# Fitting a minibinder to an HNH endonuclease

The surface in question on this HNH endonuclease combines a long strand, its side chains running from greasy to acidic, with a helical region of aromatic, aliphatic and charged residues.

Target sequence: MKHMKTVLILEHTEEVFDKLTCDVCGAESKWDENWAAKEHEKSITTLQLEEEESFPHGGQSTQTQYHICPSCFKTHLAKWMESHRESKPTVTNSVW

Starting minibinder, 90 residues: QEPVWYESRYRMEEDGLTWDVVAELDADGEANLYASARRDDGVTFRLRLSLQLNAEDAEEFRGNPEELLLERFARLFFHLFGRRRFRRRQ

All structures and binding outcomes here are computed; none is measured. Each trial alters the template, meaning the best design so far, and changes always refer to binder residues. The starting design has no reliable predicted placement on the target, so its contacts cannot be assigned.

## 1. L47->V, L69->I and F73->L

Problem: What comes of reshaping three hydrophobic residues, with L47->V in strand 4 and L69->I and F73->L in helix 2?

Solution: The set is predicted to be neutral, and the template stays. These conservative swaps leave the placement unresolved.

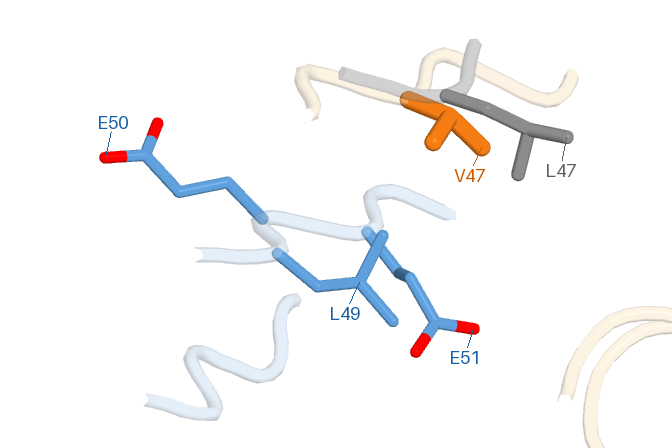
L47->V beside target L49, E50 and E51, with the old side chain gray, the new one orange and target residues blue. Dashes in these pictures mark polar contacts in a single prediction; only those that persist from model to model count as bonds in the text.

## 2. F45->Q and L51->E

Problem: How does strand 4 fare when F45->Q and L51->E make two greasy positions polar?

Solution: It comes out behind in the prediction, and the pair is dropped. There is no dependable pose, but the lost hydrophobic surface may matter for folding or binding.

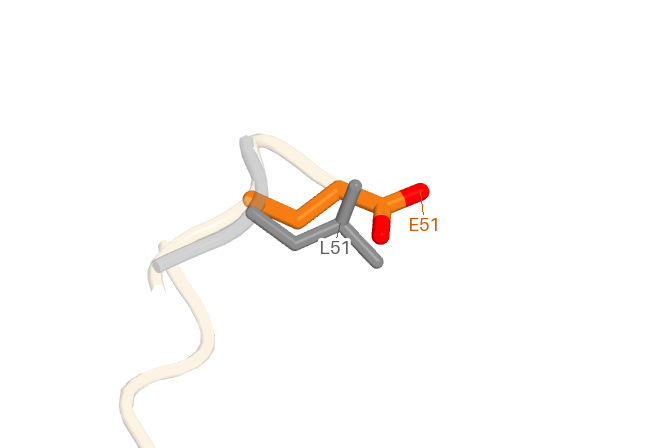
L51->E, with the old binder overlaid on the new pose and no target residue close enough to draw.

## 3. S8->K and R48->P

Problem: What follows from S8->K in strand 1 and R48->P in strand 4?

Solution: The variant is predicted to bind more weakly and is discarded. Its placement is uncertain, though proline, which lacks a backbone NH, could disturb strand pairing.

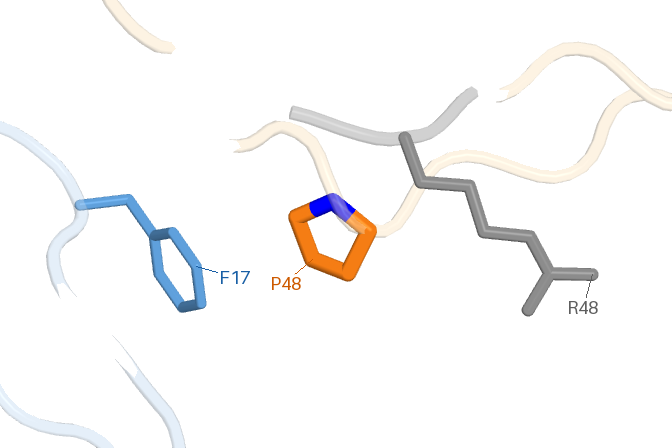
R48->P near target F17, with the old binder overlaid on the new pose.

## 4. E71->I and F81->H

Problem: In helix 2, E71->I removes a charge and F81->H introduces a more polar ring. What is the effect?

Solution: The prediction is essentially level, so neither is kept. The binder still has no settled position.

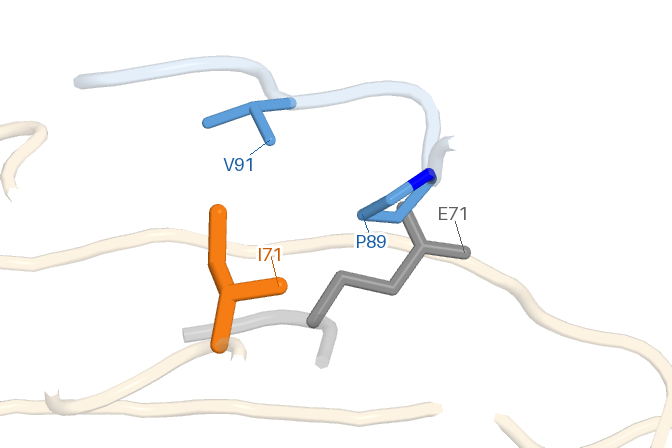
E71->I with target P89 and V91.

## 5. F45->Y, L49->K and F81->L

Problem: What happens with F45->Y and L49->K in strand 4, plus F81->L in helix 2?

Solution: The combination is predicted to be deleterious and is set aside. Charge at a formerly greasy position 49 is one suspect, but no trustworthy contacts confirm it.

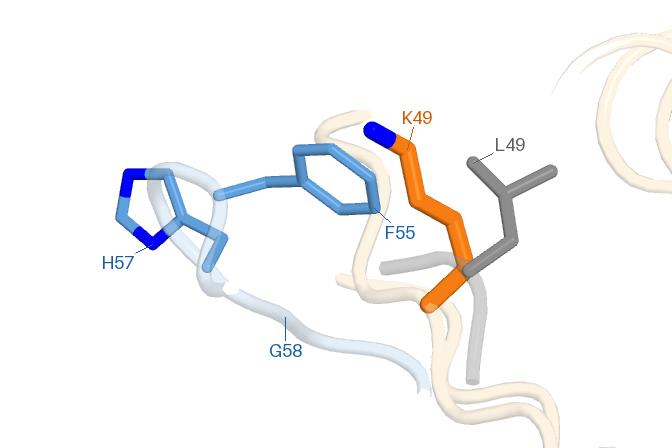
L49->K near target F55, H57 and G58, with the old binder overlaid on the new pose.

## 6. R46->V and L47->H

Problem: R46->V makes one strand 4 position hydrophobic, while L47->H makes its neighbor polar. Does the exchange matter?

Solution: Predicted binding hardly moves, and the template stands. No clear docking arrangement emerges.

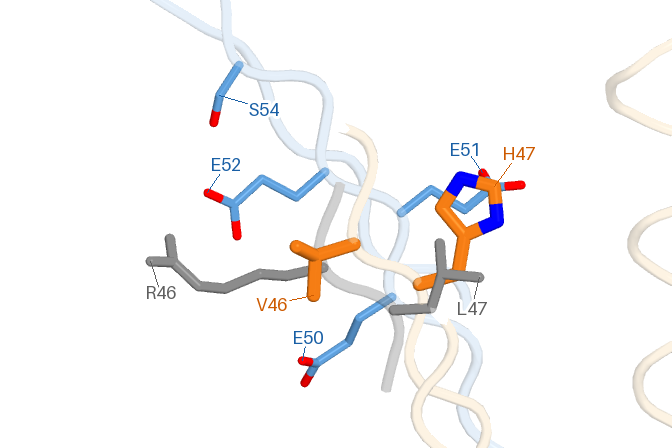
R46->V and L47->H with target E50, E51, E52 and S54.

## 7. E71->S and F81->W

Problem: How does helix 2 respond to a smaller residue from E71->S and a larger one from F81->W?

Solution: The variant roughly ties with the template and is not adopted. Its pose is too uncertain to interpret.

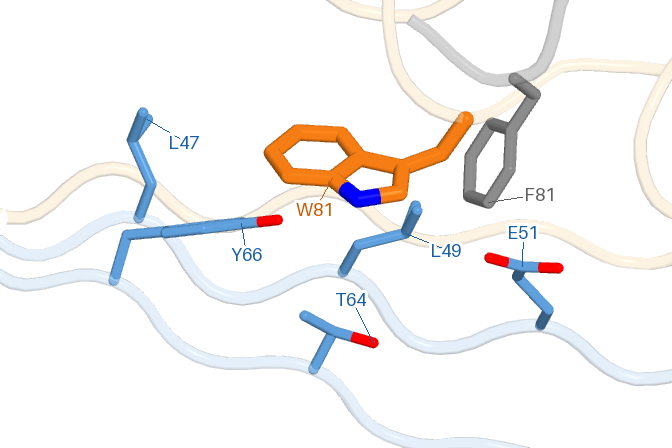
F81->W among target L47, L49, E51, T64 and Y66.

## 8. E71->D, R72->E and R84->Y

Problem: What if E71->D, R72->E and R84->Y together make helix 2 more negative?

Solution: The shift is predicted to be neutral and is left behind. It does not settle where the binder sits.

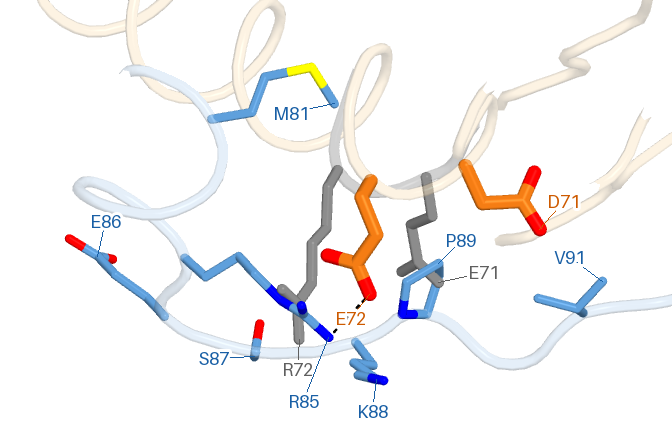
R72->E and E71->D near target M81, R85, K88 and P89.

## 9. L76->F and R89->A

Problem: What do L76->F, adding a ring to helix 2, and R89->A, trimming the tail, do together?

Solution: They make little predicted difference, and the template is retained. The placement remains doubtful.

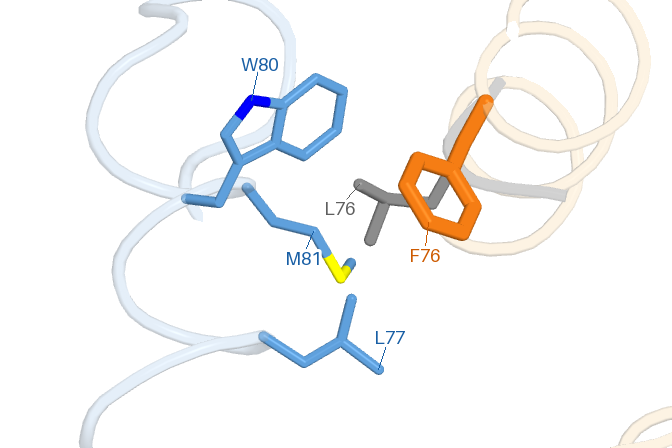
L76->F with target L77, W80 and M81.

## 10. L49->D and L76->M

Problem: How does replacing two leucines, through L49->D in strand 4 and L76->M in helix 2, turn out?

Solution: Weaker binding is predicted, so both are dropped. Position 49 has now carried either charge in a losing variant. That hints at a hydrophobic preference, although neither trial isolates it or gives a reliable pose.

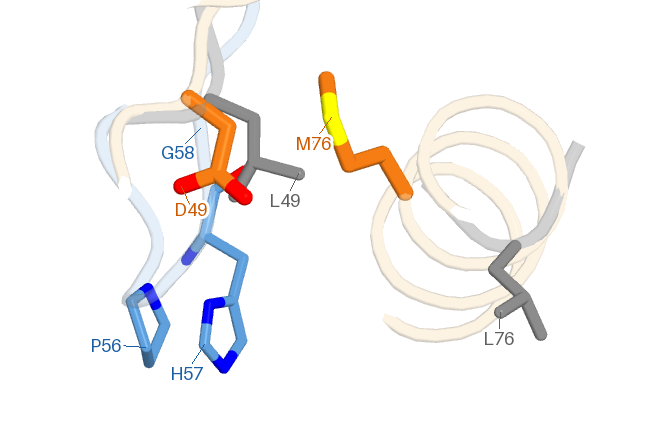
L49->D and L76->M with target P56, H57 and G58, the old binder overlaid on the new pose.

## 11. E66->P and R84->W

Problem: What results when helix 2 gives up two charges through E66->P and R84->W?

Solution: The prediction stays about the same, as does the template. There is again no well-defined interface to examine.

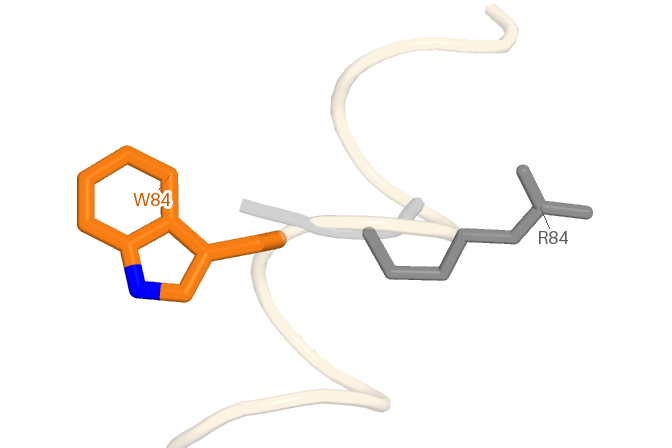
R84->W, with the old binder overlaid on the new pose and no target residue within drawing range.

## 12. Q52->R and N54->A

Problem: Q52->R lengthens a side chain at the end of strand 4, and N54->A shortens one in the following loop. Neither old residue has assignable contacts. How does the pair fare?

Solution: It comes out far ahead in the prediction and becomes the template, now with a defined pose. Binder R52 pairs backbone to backbone with target T46, makes another hydrogen bond to that residue, and bonds to the backbone of target E41. Binder A54 rests against target I44, while its backbone hydrogen-bonds to target T45.

Arginine's reach and alanine's compactness plausibly help the two strands line up, though their contributions cannot be separated.

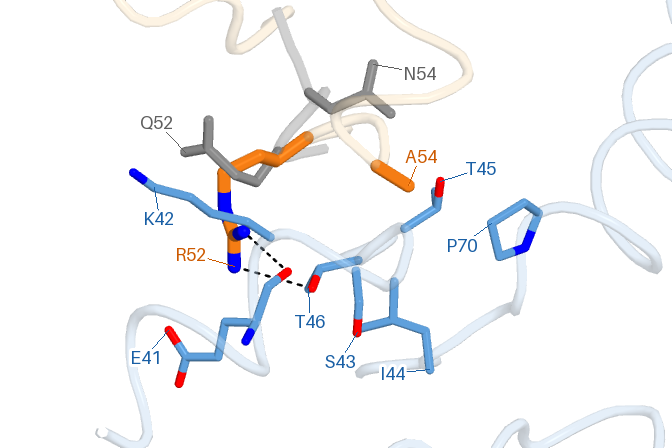
N54->A and Q52->R beside target E41 through T46 and P70.

## 13. G63->R and N64->Y

Problem: Binder loop residues G63 and N64 have no lasting contact with the target. What do G63->R and N64->Y bring?

Solution: The pair is predicted to be neutral and is not kept. Neither larger side chain finds a consistent partner, which probably explains the tie.

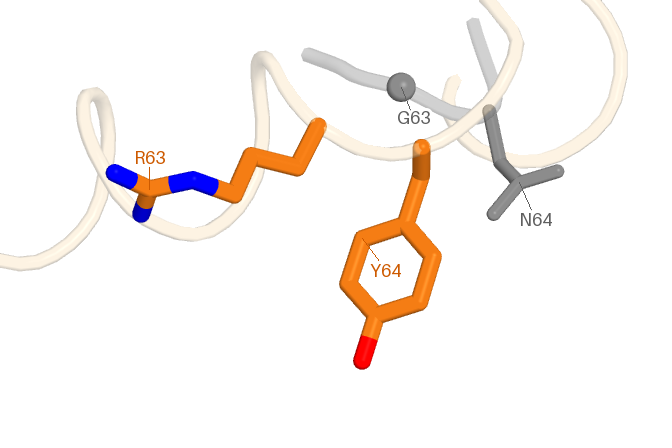
N64->Y and G63->R, with the old binder overlaid on the new pose and no target residue near enough to show.

## 14. R9->H and E71->Y

Problem: Binder R9 in strand 1 grazes target T92, and binder E71 in helix 2 leans on target K88. What about R9->H with E71->Y?

Solution: Predicted binding is much the same, and the template holds. H9 brushes target T90, while Y71 lies against target E86 and P89. Elsewhere, binder F77 replaces L80 against target L49, among other shifts, so gains and losses may cancel.

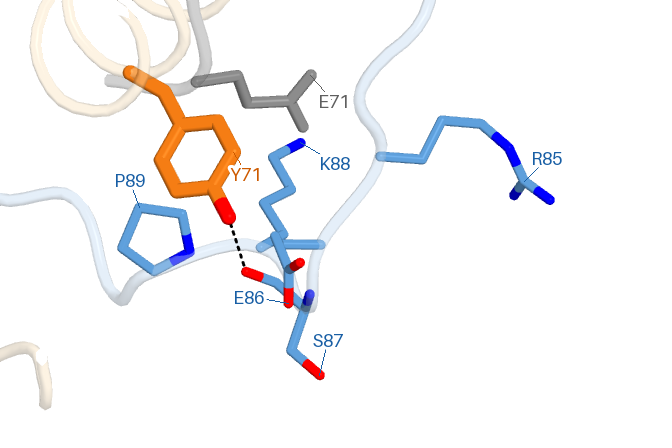
E71->Y with target R85 through P89.

## 15. E7->R and S8->N

Problem: In strand 1, binder E7 has no regular partner and S8 hydrogen-bonds to target N93. What do E7->R and S8->N do?

Solution: The variant draws level in the prediction and is passed over. R7 reaches target W96, and N8 keeps the bond to target N93 while nestling against it. These extra contacts apparently add little.

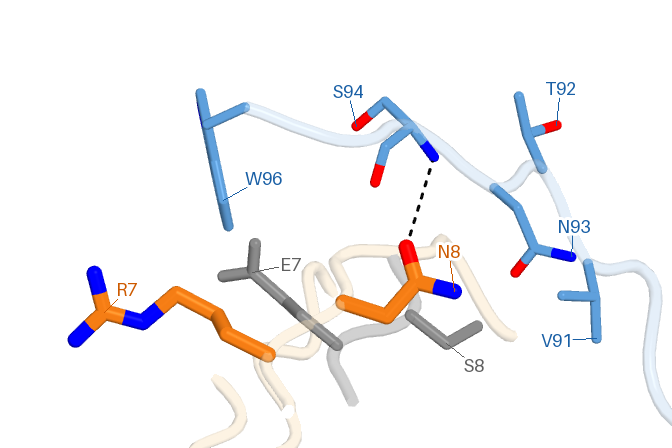
S8->N and E7->R near target V91, T92, N93, S94 and W96.

## 16. S50->T, N64->Y and R72->M

Problem: Binder S50 in strand 4 pairs with the backbone of target Q48, while loop residue N64 lacks a steady partner. In helix 2, R72 touches target M81 and forms a salt bridge with target E82, but sits near the like charge of target R85. How do S50->T, N64->Y and R72->M fare?

Solution: The design is predicted to bind more tightly, and all three enter the template. T50 keeps the backbone pairing, Y64 lies against target E82 and hydrogen-bonds to it, and M72 meets target M81 and R85. Among other shifts, binder F61 gains contact with target M81, and binder R48 loses its salt bridge to target E50.

Methionine probably relieves repulsion while preserving greasy contact, and threonine generally suits strands. N64->Y was also part of neutral trial 13, so any benefit from it seems to depend on context, perhaps on target E82 losing its arginine partner.

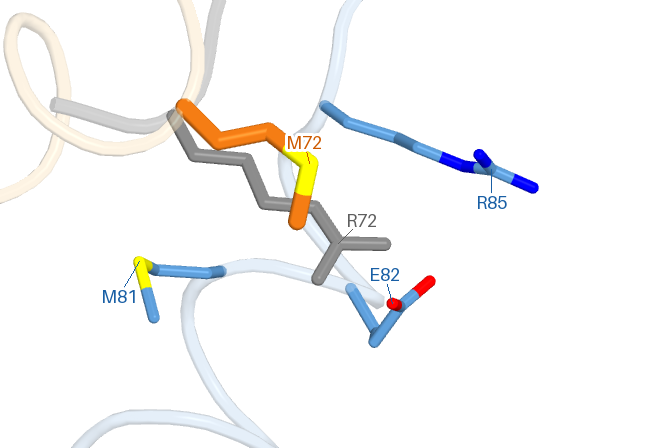
R72->M with target M81, E82 and R85.

## 17. L49->M and L53->M

Problem: Binder L49 in strand 4 contacts target L47, and binder L53 in the next loop contacts target F73. What follows from L49->M and L53->M?

Solution: The pair is predicted to be beneficial and is carried forward. M49 spans target L47 and L49, while M53 stays on target F73. Binder F81 gains contact with target E50, although some contacts vanish, including the salt bridge from binder R85 to target E51.

A longer, flexible, uncharged side chain may fit the target's leucines better. This agrees with the setbacks involving lysine and aspartate at binder position 49, but neither methionine is tested alone.

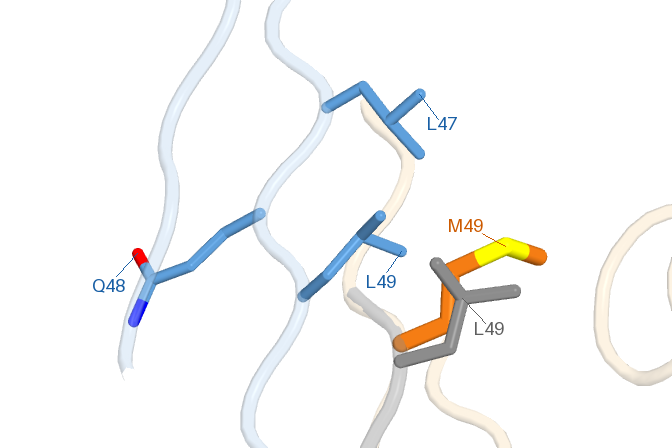
L49->M with target L47, Q48 and L49.

## 18. A55->E, E56->A and F81->W

Problem: In helix 1, binder A55 bonds backbone to backbone with target K42, and E56 touches target P70 and forms a salt bridge with target K74. Binder F81 in helix 2 sits on target L49 and E50. What do A55->E, E56->A and F81->W yield?

Solution: The variant comes out behind in the prediction, so the template stays. E55 keeps the backbone bond and adds packing against target K42. A56 still touches target P70 but cannot form the salt bridge. W81 trades the phenylalanine's packing for a hydrogen bond to target E51. Losing the charge pair, the packing or both may outweigh the new contacts.

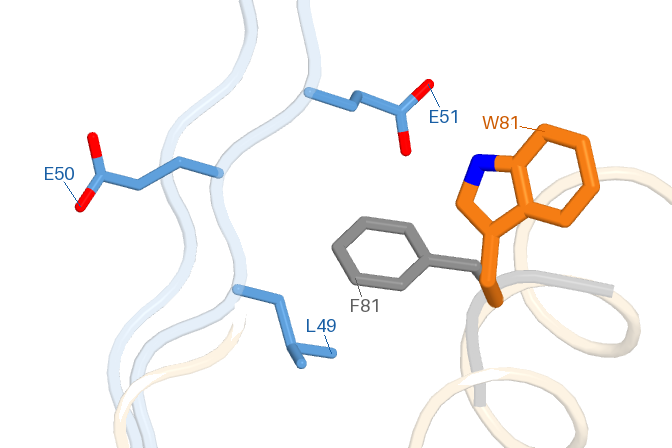
F81->W with target L49, E50 and E51.

## What this target wants from a binder

The best design comes from trial 17 and carries L49->M, S50->T, Q52->R, L53->M, N54->A, N64->Y and R72->M. It comes out far ahead of the start in the prediction, with a confidently modelled interface.

Final sequence: QEPVWYESRYRMEEDGLTWDVVAELDADGEANLYASARRDDGVTFRLRMTLRMAAEDAEEFRGYPEELLLEMFARLFFHLFGRRRFRRRQ

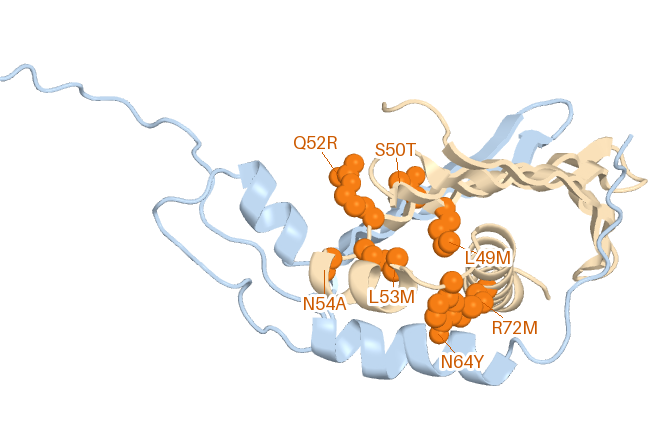
The final complex, with the target pale blue, the binder pale orange and side chains that differ from the start as orange spheres.

The predictions favor a binder that pairs a strand with the target's. Binder T44, R46, R48, T50 and R52 make backbone hydrogen bonds with target S54, E52, E50, Q48 and T46, respectively. The largest predicted gain comes at the end of this ladder, from arginine at binder position 52 together with alanine at 54.

They also favor hydrophobic side chains alongside the ladder. Binder M49, L51, L80 and F81 cover the patch formed by target L47 and L49, while binder M53 and F61 meet target F73. Binder M72, F73 and L76 gather around target M81, with position 72 uncharged beside target R85.

Complementary polar groups complete the modelled interface. Binder E56, D57 and E60 face target K74, binder R46 and R84 pair with target E52 and E51, and binder Y64 bonds to target E82.

Because every trial combines changes, the warnings are tentative. The predictions lean against proline within the pairing strand, charge at binder positions 49 and 51, more polar replacements for binder F45, and giving up the acid at binder position 56 together with the phenylalanine at 81.